User: The target is a toxin-antitoxin system protein from Nocardiaceae: MPQNSKGKRKALRARAPEEIIPTIERMAREAGCSSVSQYLSDMLCLVAERPDLVRELNQEVLPLSA

The starting antibody Fv, numbered sequentially along each chain, is: VH: QVQLVQSGAEVKKPGSSVKVSCKASGGNLLHHFVSWVRQAPGQGLEWMGWIFLVVSKTNYAQKFQGRVIITADESSNTAYMELNSLKSEDTAVYYCAKASWYYLASSGRATFIGLNIWGQGTMVTVSS VL: DIVLTQTPLSLPVSLGDQASISCRSSQSLLDSRGNNSLHWYLQKPGQSPKLLIYKASNRFSGVPDRFSGSGSGTDFTLKISRVEAEDLGVYFCSQYLDFRTITFGAGTKLELK

Here is the predicted structure of the unmutated complex.
């Protein structure tokens, strides 16, 4: 990787029905993301077929000696 | 660690359909891309398509478009591949495989590593 | 579709030999971040494929250092510095540059003379 930056980013804004917010918050926590914002960003990357831009979602630690 | 376990071998007649299952343990498939890859006897690997489970988005290889249906059941943590209108040329071992991203301290970023987790394979034989 | 051409298709060796396998792509596999989206797998007889090298040159966890990958753009090479019996099998290159499709080379069978 030539850079440690996240690259250029822009905010997208949406208002979600209130009733789904707890579900989205739970999904972000269960996925191990540091925030709902980061979870949503990673989901957008996957939906856009750009898994190379994902920062936290689906992260696994490689075994040191496996 | 995630393991993928596939359903058992099947013998089918031409013109029929087959549906192979791929159940994950040791982690859920929800936010993952699951691919199906087949290998005819003595031949190479042939990618069929993938599913991104959380939104049920699929993408199929052109060769299989119209004959393959990839689905998933989140509650059972299982992906499925159905191949219709079977021909003798569809005799193959069918694999499911999961793509992964790993955080590598040396890179400081998530690194896409391809298909690193594979099921054991399911032999499908199509004969009259 | 991106076509991957492997050479040779069969590579007879003696144990201890160096082995070299080529993979040529019909188009560049460099992504927008400067990484080559080319991966190498080994399939031993009766087994599922196993990941060896990702992004052209990076060994996956647990892969011995006698395996090395190199190349960029359209031309890639997998080398085994000293072939051991457990290295026998079929080697596949694969690309994921176009997230809509994944393709594999036809395979190179590494076998004893």
């Amino acid at each position: 990787m030539p850079q440690n930056s996240k690259g250029k980013r822009k905010a997208l804004r949406a208002r979600a029905p209130e009733e789904i917010i707890p579900t989205i918050e739970r999904m972000a926590r269960e996925a191990g993301c540091s925030s709902v914002s980061q979870y949503l960003s990673d989901m957008l990357c996957l939906v856009a077929e750009r898994p190379d831009l994902v920062r936290e979602l689906n992260q696994e630690v490689l075994p040191l000696s496996a | 660690q995630v393991q993928l376990v596939q359903s058992g071998a099947e013998v089918k007649k031409p013109g029929s359909s087959v549906k192979v299952s791929c159940k994950a343990s040791g982690g859920n498939l929800l936010h993952h891309f699951v691919s199906w890859v087949r290998q005819a006897p003595g031949q190479g690997l042939e990618w069929m398509g993938w599913i991104f489970l959380v939104v049920s988005k699929t993408n199929y290889a052109q060769k299989f478009q119209g004959r393959v249906i990839i689905t998933a059941d989140e509650s059972s943590n299982t992906a499925y591949m159905e191949l219709n209108s079977l021909k003798s040329e569809d005799t193959a071992v069918y694999y499911c495989a999961k793509a992964s991203w790993y955080y590598l301290a040396s890179s400081g970023r998530a690194t896409f590593i391809g298909l690193n987790i594979w099921g054991q394979g399911t032999m499908v034989t199509v004969s009259s | 579709d991106i076509v991957l051409t492997q050479t040779p298709l069969s590579l007879p060796v003696s144990l201890g030999d160096q082995a070299s396998i080529s993979c040529r792509s019909s188009q560049s596999l460099l992504d927008s971040r400067g990484n080559n989206s080319l991966h190498w797998y080994l399939q031993k007889p009766g087994q599922s494929p196993k990941l060896l090298i990702y992004k052209a040159s990076n060994r996956f966890s647990g892969v011995p250092d006698r395996f090395s990958g190199s190349g960029s753009g359209t031309d890639f090479t997998l080398k085994i510095s000293r072939v051991e019996a457990e290295d026998l099998g079929v080697y596949f290159c694969s690309q994921y540059l176009d997230f809509r499709t994944i393709t594999f080379g036809a395979g190179t069978k590494l076998e004893l003379k």

Advisor: Every structure and change in binding here is computed, not measured.

User: Heavy-chain Phe33 in CDR-H1 rests against target Leu46. Does Phe33 to Tyr impair binding?

Advisor: No, it is predicted to improve binding, and this candidate becomes the working design. The ring keeps target Leu46 and reaches Pro51. Its added hydroxyl probably explains a new hydrogen bond to the Leu46 backbone.

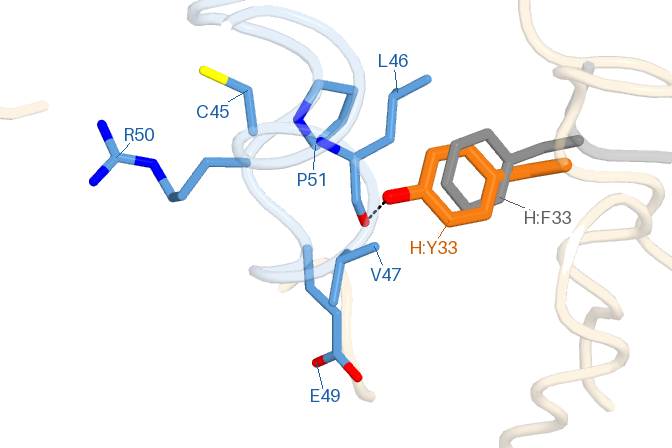
Heavy-chain Phe33 to Tyr near target Leu46 and Pro51, with the old side chain gray, the new orange and target residues blue. Throughout, dashed lines are the polar contacts of just the one model drawn; the description keeps to bonds found in a majority of the models.

User: How does binding shift with heavy-chain Leu30 to Thr and Ala110 to Val? Leu30 grazes target Met27, and Ala110 in CDR-H3 touches Gln59.

Advisor: It shifts upward in the prediction, and both are kept. Thr30 has no lasting contact, while Val110 nestles against target Val54, Arg55 and Gln59 and bonds backbone to backbone with Arg55. The larger side chain may fill spare room, though neither substitution is tested alone.

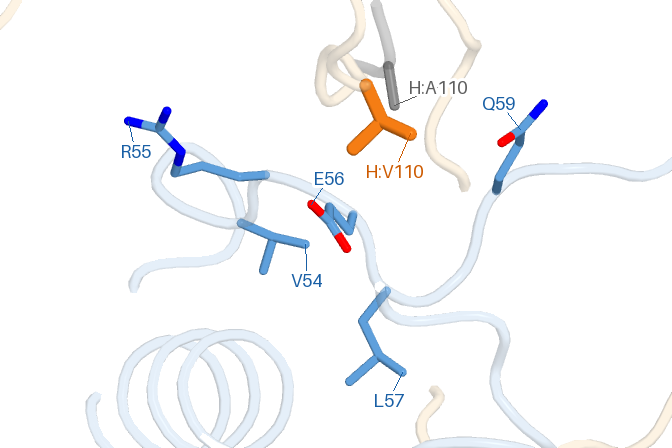
Heavy-chain Ala110 to Val near target Val54, Arg55 and Gln59.

User: Heavy-chain His31 hydrogen-bonds to target Tyr39 and Asn58 and touches Met43 and Leu57, while Tyr33 holds Leu46 and Pro51. Do His31 to Glu and Tyr33 to Val reduce predicted affinity?

Advisor: Yes, predicted affinity falls sharply, so both are dropped. No reliable pose emerges. Removing both rings may leave this largely hydrophobic patch poorly covered.

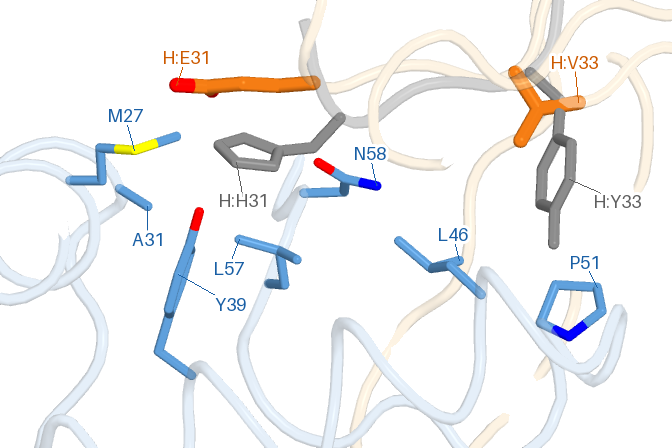
Heavy-chain His31 to Glu and Tyr33 to Val, overlaid on the working design's pose near target Tyr39 and Leu46.

User: Heavy-chain Trp101 spans target Leu46, Pro51, Val54 and Asn58, and light-chain Phe99 touches Pro51. Is weaker binding predicted for Trp101 to Arg with Phe99 to Trp?

Advisor: Yes, weaker binding is predicted, and the working design stands. Light-chain Trp99 adds target Asp52. Heavy-chain Arg101 bonds to the Leu57 backbone but gives up Leu46, Asn58 and Pro51, including a hydrogen bond to the Pro51 backbone. A flexible, charged side chain probably cannot replace the broad indole.

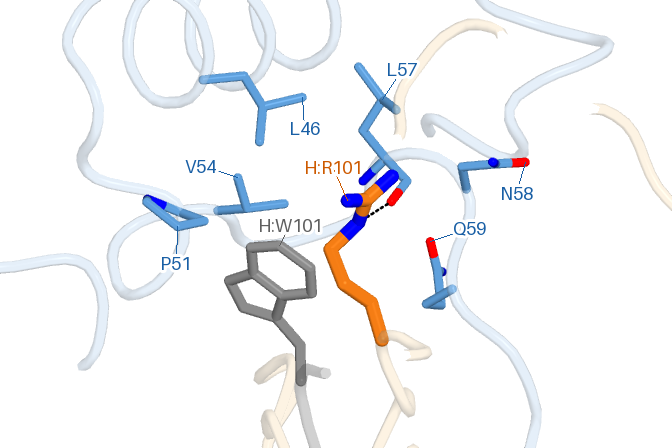
Heavy-chain Trp101 to Arg near target Leu46, Pro51 and Leu57.

User: Heavy-chain Tyr102 lies against target Leu62, and light-chain Arg33 against Leu53. Do Tyr102 to Ile and Arg33 to Leu impair binding?

Advisor: No, modelled binding improves, and both carry forward. Each keeps its partner, and heavy-chain Arg109 gains hydrogen bonds to the backbone of target Asp52 and Val54. Aliphatic side chains plausibly suit those leucines.

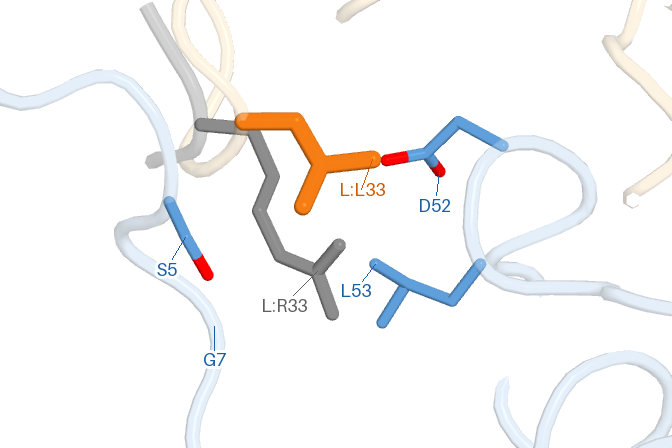
Light-chain Arg33 to Leu near target Asp52 and Leu53.

User: What shift follows heavy-chain Ile102 to Leu and Phe112 to Gln? They contact target Leu62 and Pro51, respectively.

Advisor: A steep downward one is predicted, so neither stays. Leu102 retains target Leu62, but Gln112 hardly reaches Pro51, and heavy-chain Trp101 loses its hydrogen bond there. Losing the aromatic ring against proline is the likelier cause.

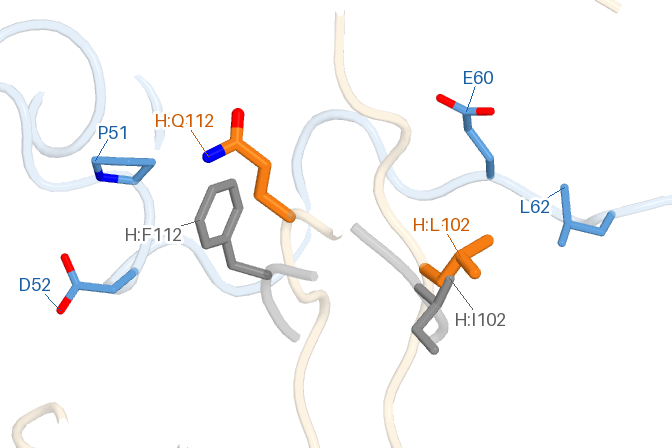
Heavy-chain Ile102 to Leu and Phe112 to Gln near target Leu62 and Pro51.

User: Do heavy-chain His31 to Trp, Ser100 to His and Trp101 to Val reduce computed affinity? His31 bonds to target Tyr39, Ser100 to Glu60 and Trp101 to Pro51.

Advisor: Yes, computed affinity drops greatly, and the candidate is discarded. Without a dependable pose, contacts cannot say which substitution is responsible.

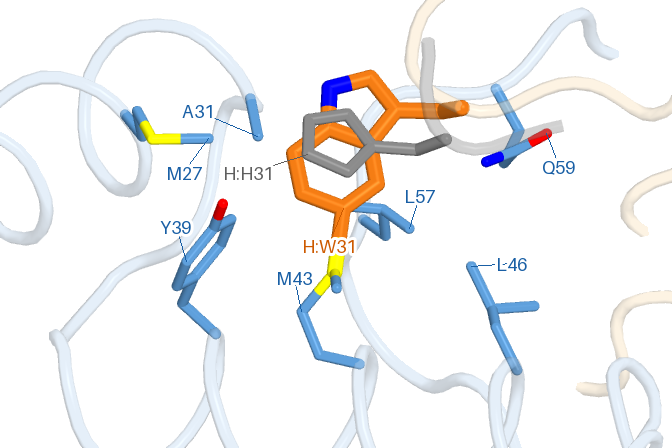
Heavy-chain His31 to Trp near target Tyr39, Met43 and Leu57.

User: Heavy-chain Arg109 lies along target Arg55 and bonds to Asp52 and Val54, while light-chain Arg100 forms a salt bridge with Glu49. Is Arg109 to Lys with Arg100 to Leu expected to bind less well?

Advisor: Yes, much weaker binding is predicted, and both are rejected. The salt bridge disappears, Lys109 only brushes target Ser5, and heavy-chain Val110 loses its Arg55 backbone bond. Keeping the positive charge at 109 apparently does not preserve the loop's fit.

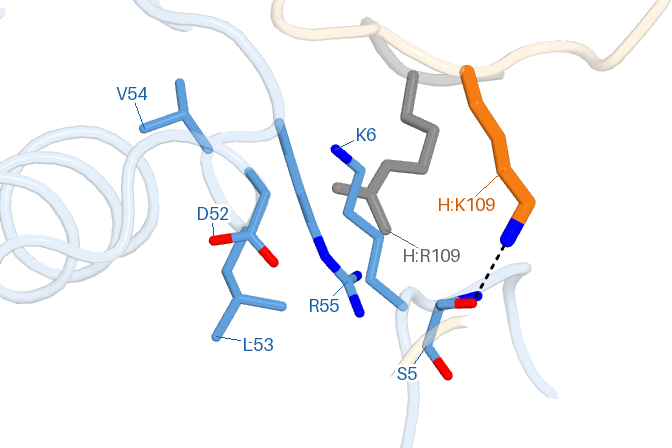
Heavy-chain Arg109 to Lys near target Ser5, Asp52 and Arg55.

User: Do heavy-chain Ser100 to Phe and Tyr103 to Arg, with light-chain Arg100 to Tyr, impair binding? The old residues engage target Glu60, Gln59 and Glu49, respectively.

Advisor: Yes, predicted binding is badly impaired, so none is kept. Those partners remain in contact, but the Glu60 hydrogen bond and Glu49 salt bridge vanish. The pose moves, and heavy-chain Trp101 loses target Leu46, Val54 and its Pro51 bond, perhaps because Phe100 crowds the loop.

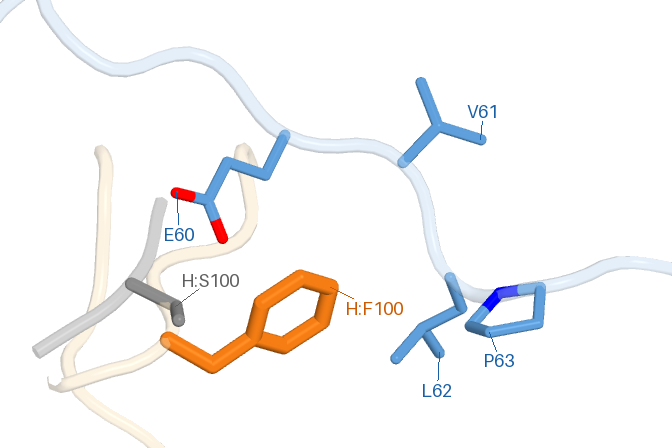
Heavy-chain Ser100 to Phe near target Glu60 and Leu62.

User: Heavy-chain Arg109 and Val110 grip the target between Asp52 and Gln59, and light-chain Leu33 touches Leu53. How does binding shift with Arg109 to His, Val110 to Thr and Leu33 to Gln?

Advisor: Downward, by the prediction, leaving the working design unchanged. His109 turns to target Asn4, and Gln33 adds Lys6. Thr110 gains hydrogen bonds but loses Val54 and Glu56, suggesting that polar contacts do not repay the lost packing.

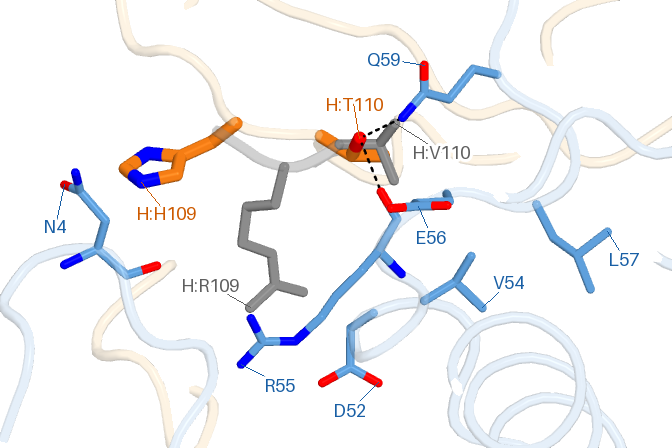
Heavy-chain Val110 to Thr and Arg109 to His near target Asn4, Val54 and Arg55.

User: Do heavy-chain His31 to Asp and light-chain Leu33 to Val reduce modelled affinity? His31 sits against target Tyr39, Met43 and Leu57, and Leu33 against Leu53.

Advisor: Yes, modelled affinity decreases greatly, and neither is adopted. Asp31 still hydrogen-bonds to target Tyr39 but no longer packs against it or Leu57, and Val33 loses Leu53. Both may be too short.

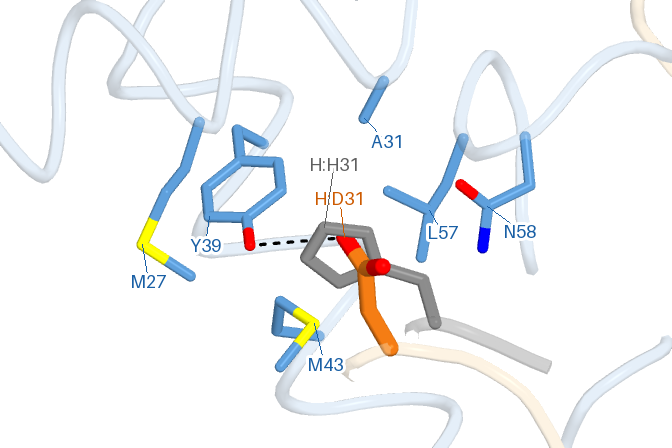
Heavy-chain His31 to Asp near target Tyr39, Met43 and Leu57.

User: Heavy-chain Arg109 and light-chain Asp31 sit near like charges, target Arg55 and Asp52, and light-chain Phe99 touches Pro51. Is weaker binding predicted for Arg109 to Glu, Asp31 to Tyr and Phe99 to Thr?

Advisor: Yes, far weaker binding is predicted, so all are dropped. Glu109 forms salt bridges with target Lys6 and Arg55, Tyr31 meets Asp52, and Thr99 bonds to the Glu49 backbone. Lost light-chain contacts with target Arg50 and Leu53 may outweigh these, but the contacts do not fully explain the fall.

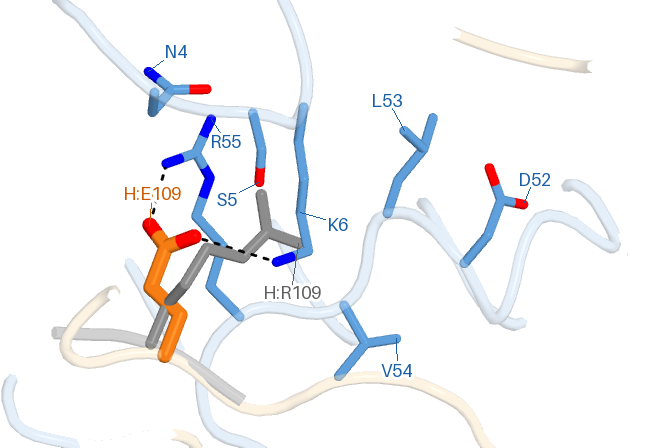
Heavy-chain Arg109 to Glu near target Lys6 and Arg55.

User: Do heavy-chain Trp101 to Tyr and Tyr103 to Lys impair binding? Trp101 covers target Leu46 and Pro51, and Tyr103 touches Gln59.

Advisor: Yes, severely in the prediction, and the working design stands. Tyr101 misses target Leu46 and the Pro51 hydrogen bond, while Lys103 scarcely meets Gln59. Tyrosine probably lacks the indole's breadth and well-placed NH.

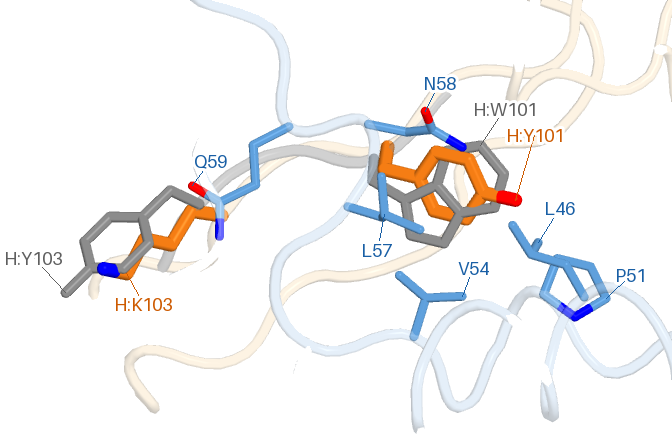
Heavy-chain Trp101 to Tyr and Tyr103 to Lys near target Leu46, Pro51 and Gln59.

User: Heavy-chain His32 bonds to target Asn58, Phe52 covers Met43, Leu46 and Val47, and Arg109 lies along Arg55. What shift comes with His32 to Tyr, Phe52 to Leu and Arg109 to Phe?

Advisor: An upward one is predicted, and this becomes the working design. Tyr32 hydrogen-bonds to target Glu60 and the Asn58 backbone, Leu52 gives up Met43, and Phe109 lies against Lys6 and Arg55. A large neutral ring may suit those long cationic side chains, though credit cannot be divided.

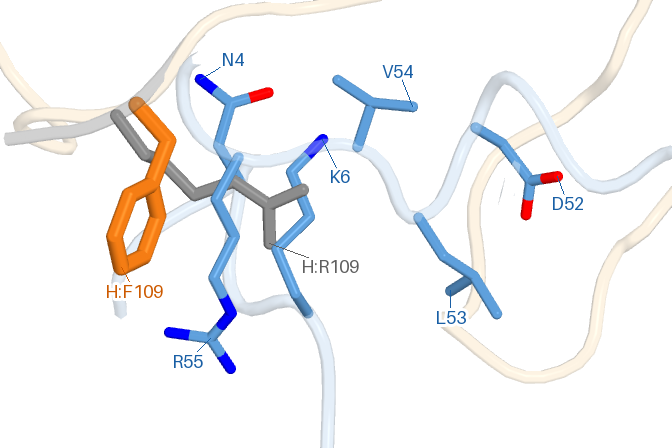
Heavy-chain Arg109 to Phe near target Lys6 and Arg55.

User: Heavy-chain Leu104 only skims target Asn4. Does Leu104 to Ile reduce predicted affinity?

Advisor: No, computed affinity seems steady, and Leu104 stays. Ile104 makes no persistent contact, so this position probably contributes little.

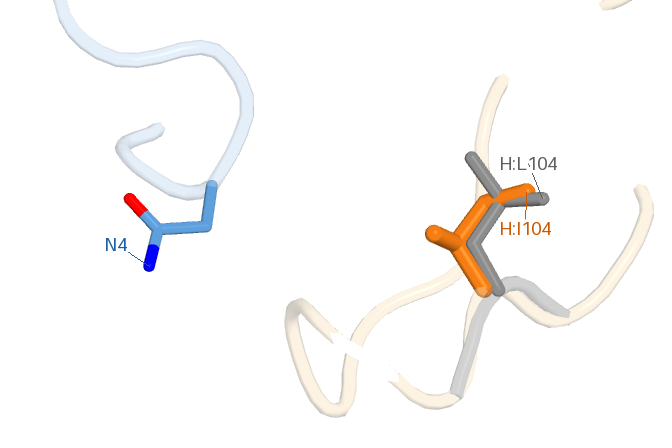
Heavy-chain Leu104 to Ile near target Asn4.

User: Is heavy-chain Trp101 to Leu with Val110 to Ile expected to bind less well? Trp101 reaches target Leu46 and Pro51, while Val110 fits against Val54, Arg55, Glu56 and Gln59.

Advisor: Yes, much poorer binding is expected, and neither is kept. Leu101 loses target Leu46 and Pro51, and Ile110 loses Val54, Glu56 and the Arg55 backbone bond. Shape seems to matter beyond hydrophobicity.

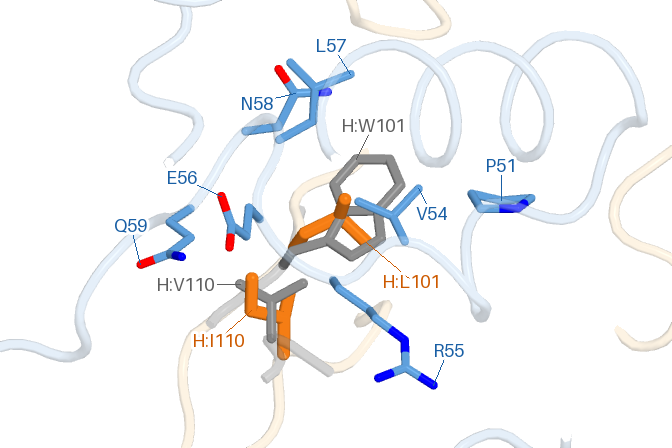
Heavy-chain Trp101 to Leu and Val110 to Ile near target Pro51, Val54 and Arg55.

User: Which design is best overall?

Advisor: The one carrying heavy-chain Thr30, Tyr32, Tyr33, Leu52, Ile102, Phe109 and Val110 with light-chain Leu33. It is predicted to bind far better than the start, with a confidently modelled interface.

Its sequence is: VH: QVQLVQSGAEVKKPGSSVKVSCKASGGNLTHYYVSWVRQAPGQGLEWMGWILLVVSKTNYAQKFQGRVIITADESSNTAYMELNSLKSEDTAVYYCAKASWIYLASSGFVTFIGLNIWGQGTMVTVSS VL: DIVLTQTPLSLPVSLGDQASISCRSSQSLLDSLGNNSLHWYLQKPGQSPKLLIYKASNRFSGVPDRFSGSGSGTDFTLKISRVEAEDLGVYFCSQYLDFRTITFGAGTKLELK

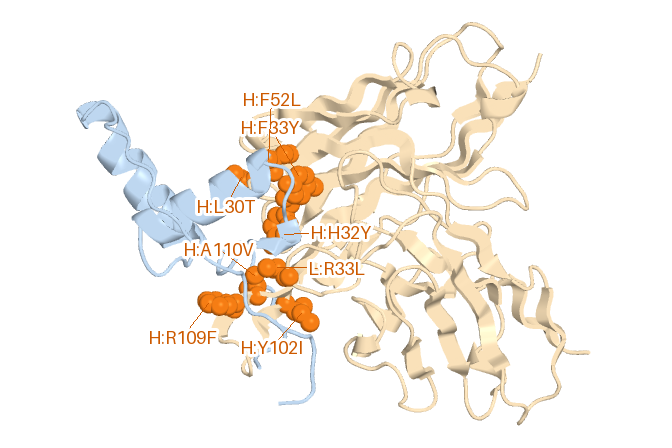
The final complex, with the target pale blue, the binder pale orange and side chains that differ from the start as orange spheres.

User: What does this target want from a binder?

Advisor: The predictions favor aromatic cover over target Leu46 and Pro51, from heavy-chain Trp101 and Tyr33, which also hydrogen-bond to the backbone there, with Phe112 beside Pro51. They favor heavy-chain His31 against target Tyr39, Val110 against Val54 and Arg55, and Phe109 along Lys6 and Arg55. Target Leu62 and Leu53 suit aliphatic partners, heavy-chain Ile102 and light-chain Leu33. Target Glu60 and Glu49 suit hydrogen-bond donors and positive charges, such as heavy-chain Tyr32, Ser100, Lys98 and Lys57 and light-chain Arg100.

They disfavor replacing heavy-chain Trp101 or His31, enlarging Ser100, removing light-chain Arg100, and trading close packing for extra polar contacts. Those cautions all come from combined substitutions, so each position's share remains an inference.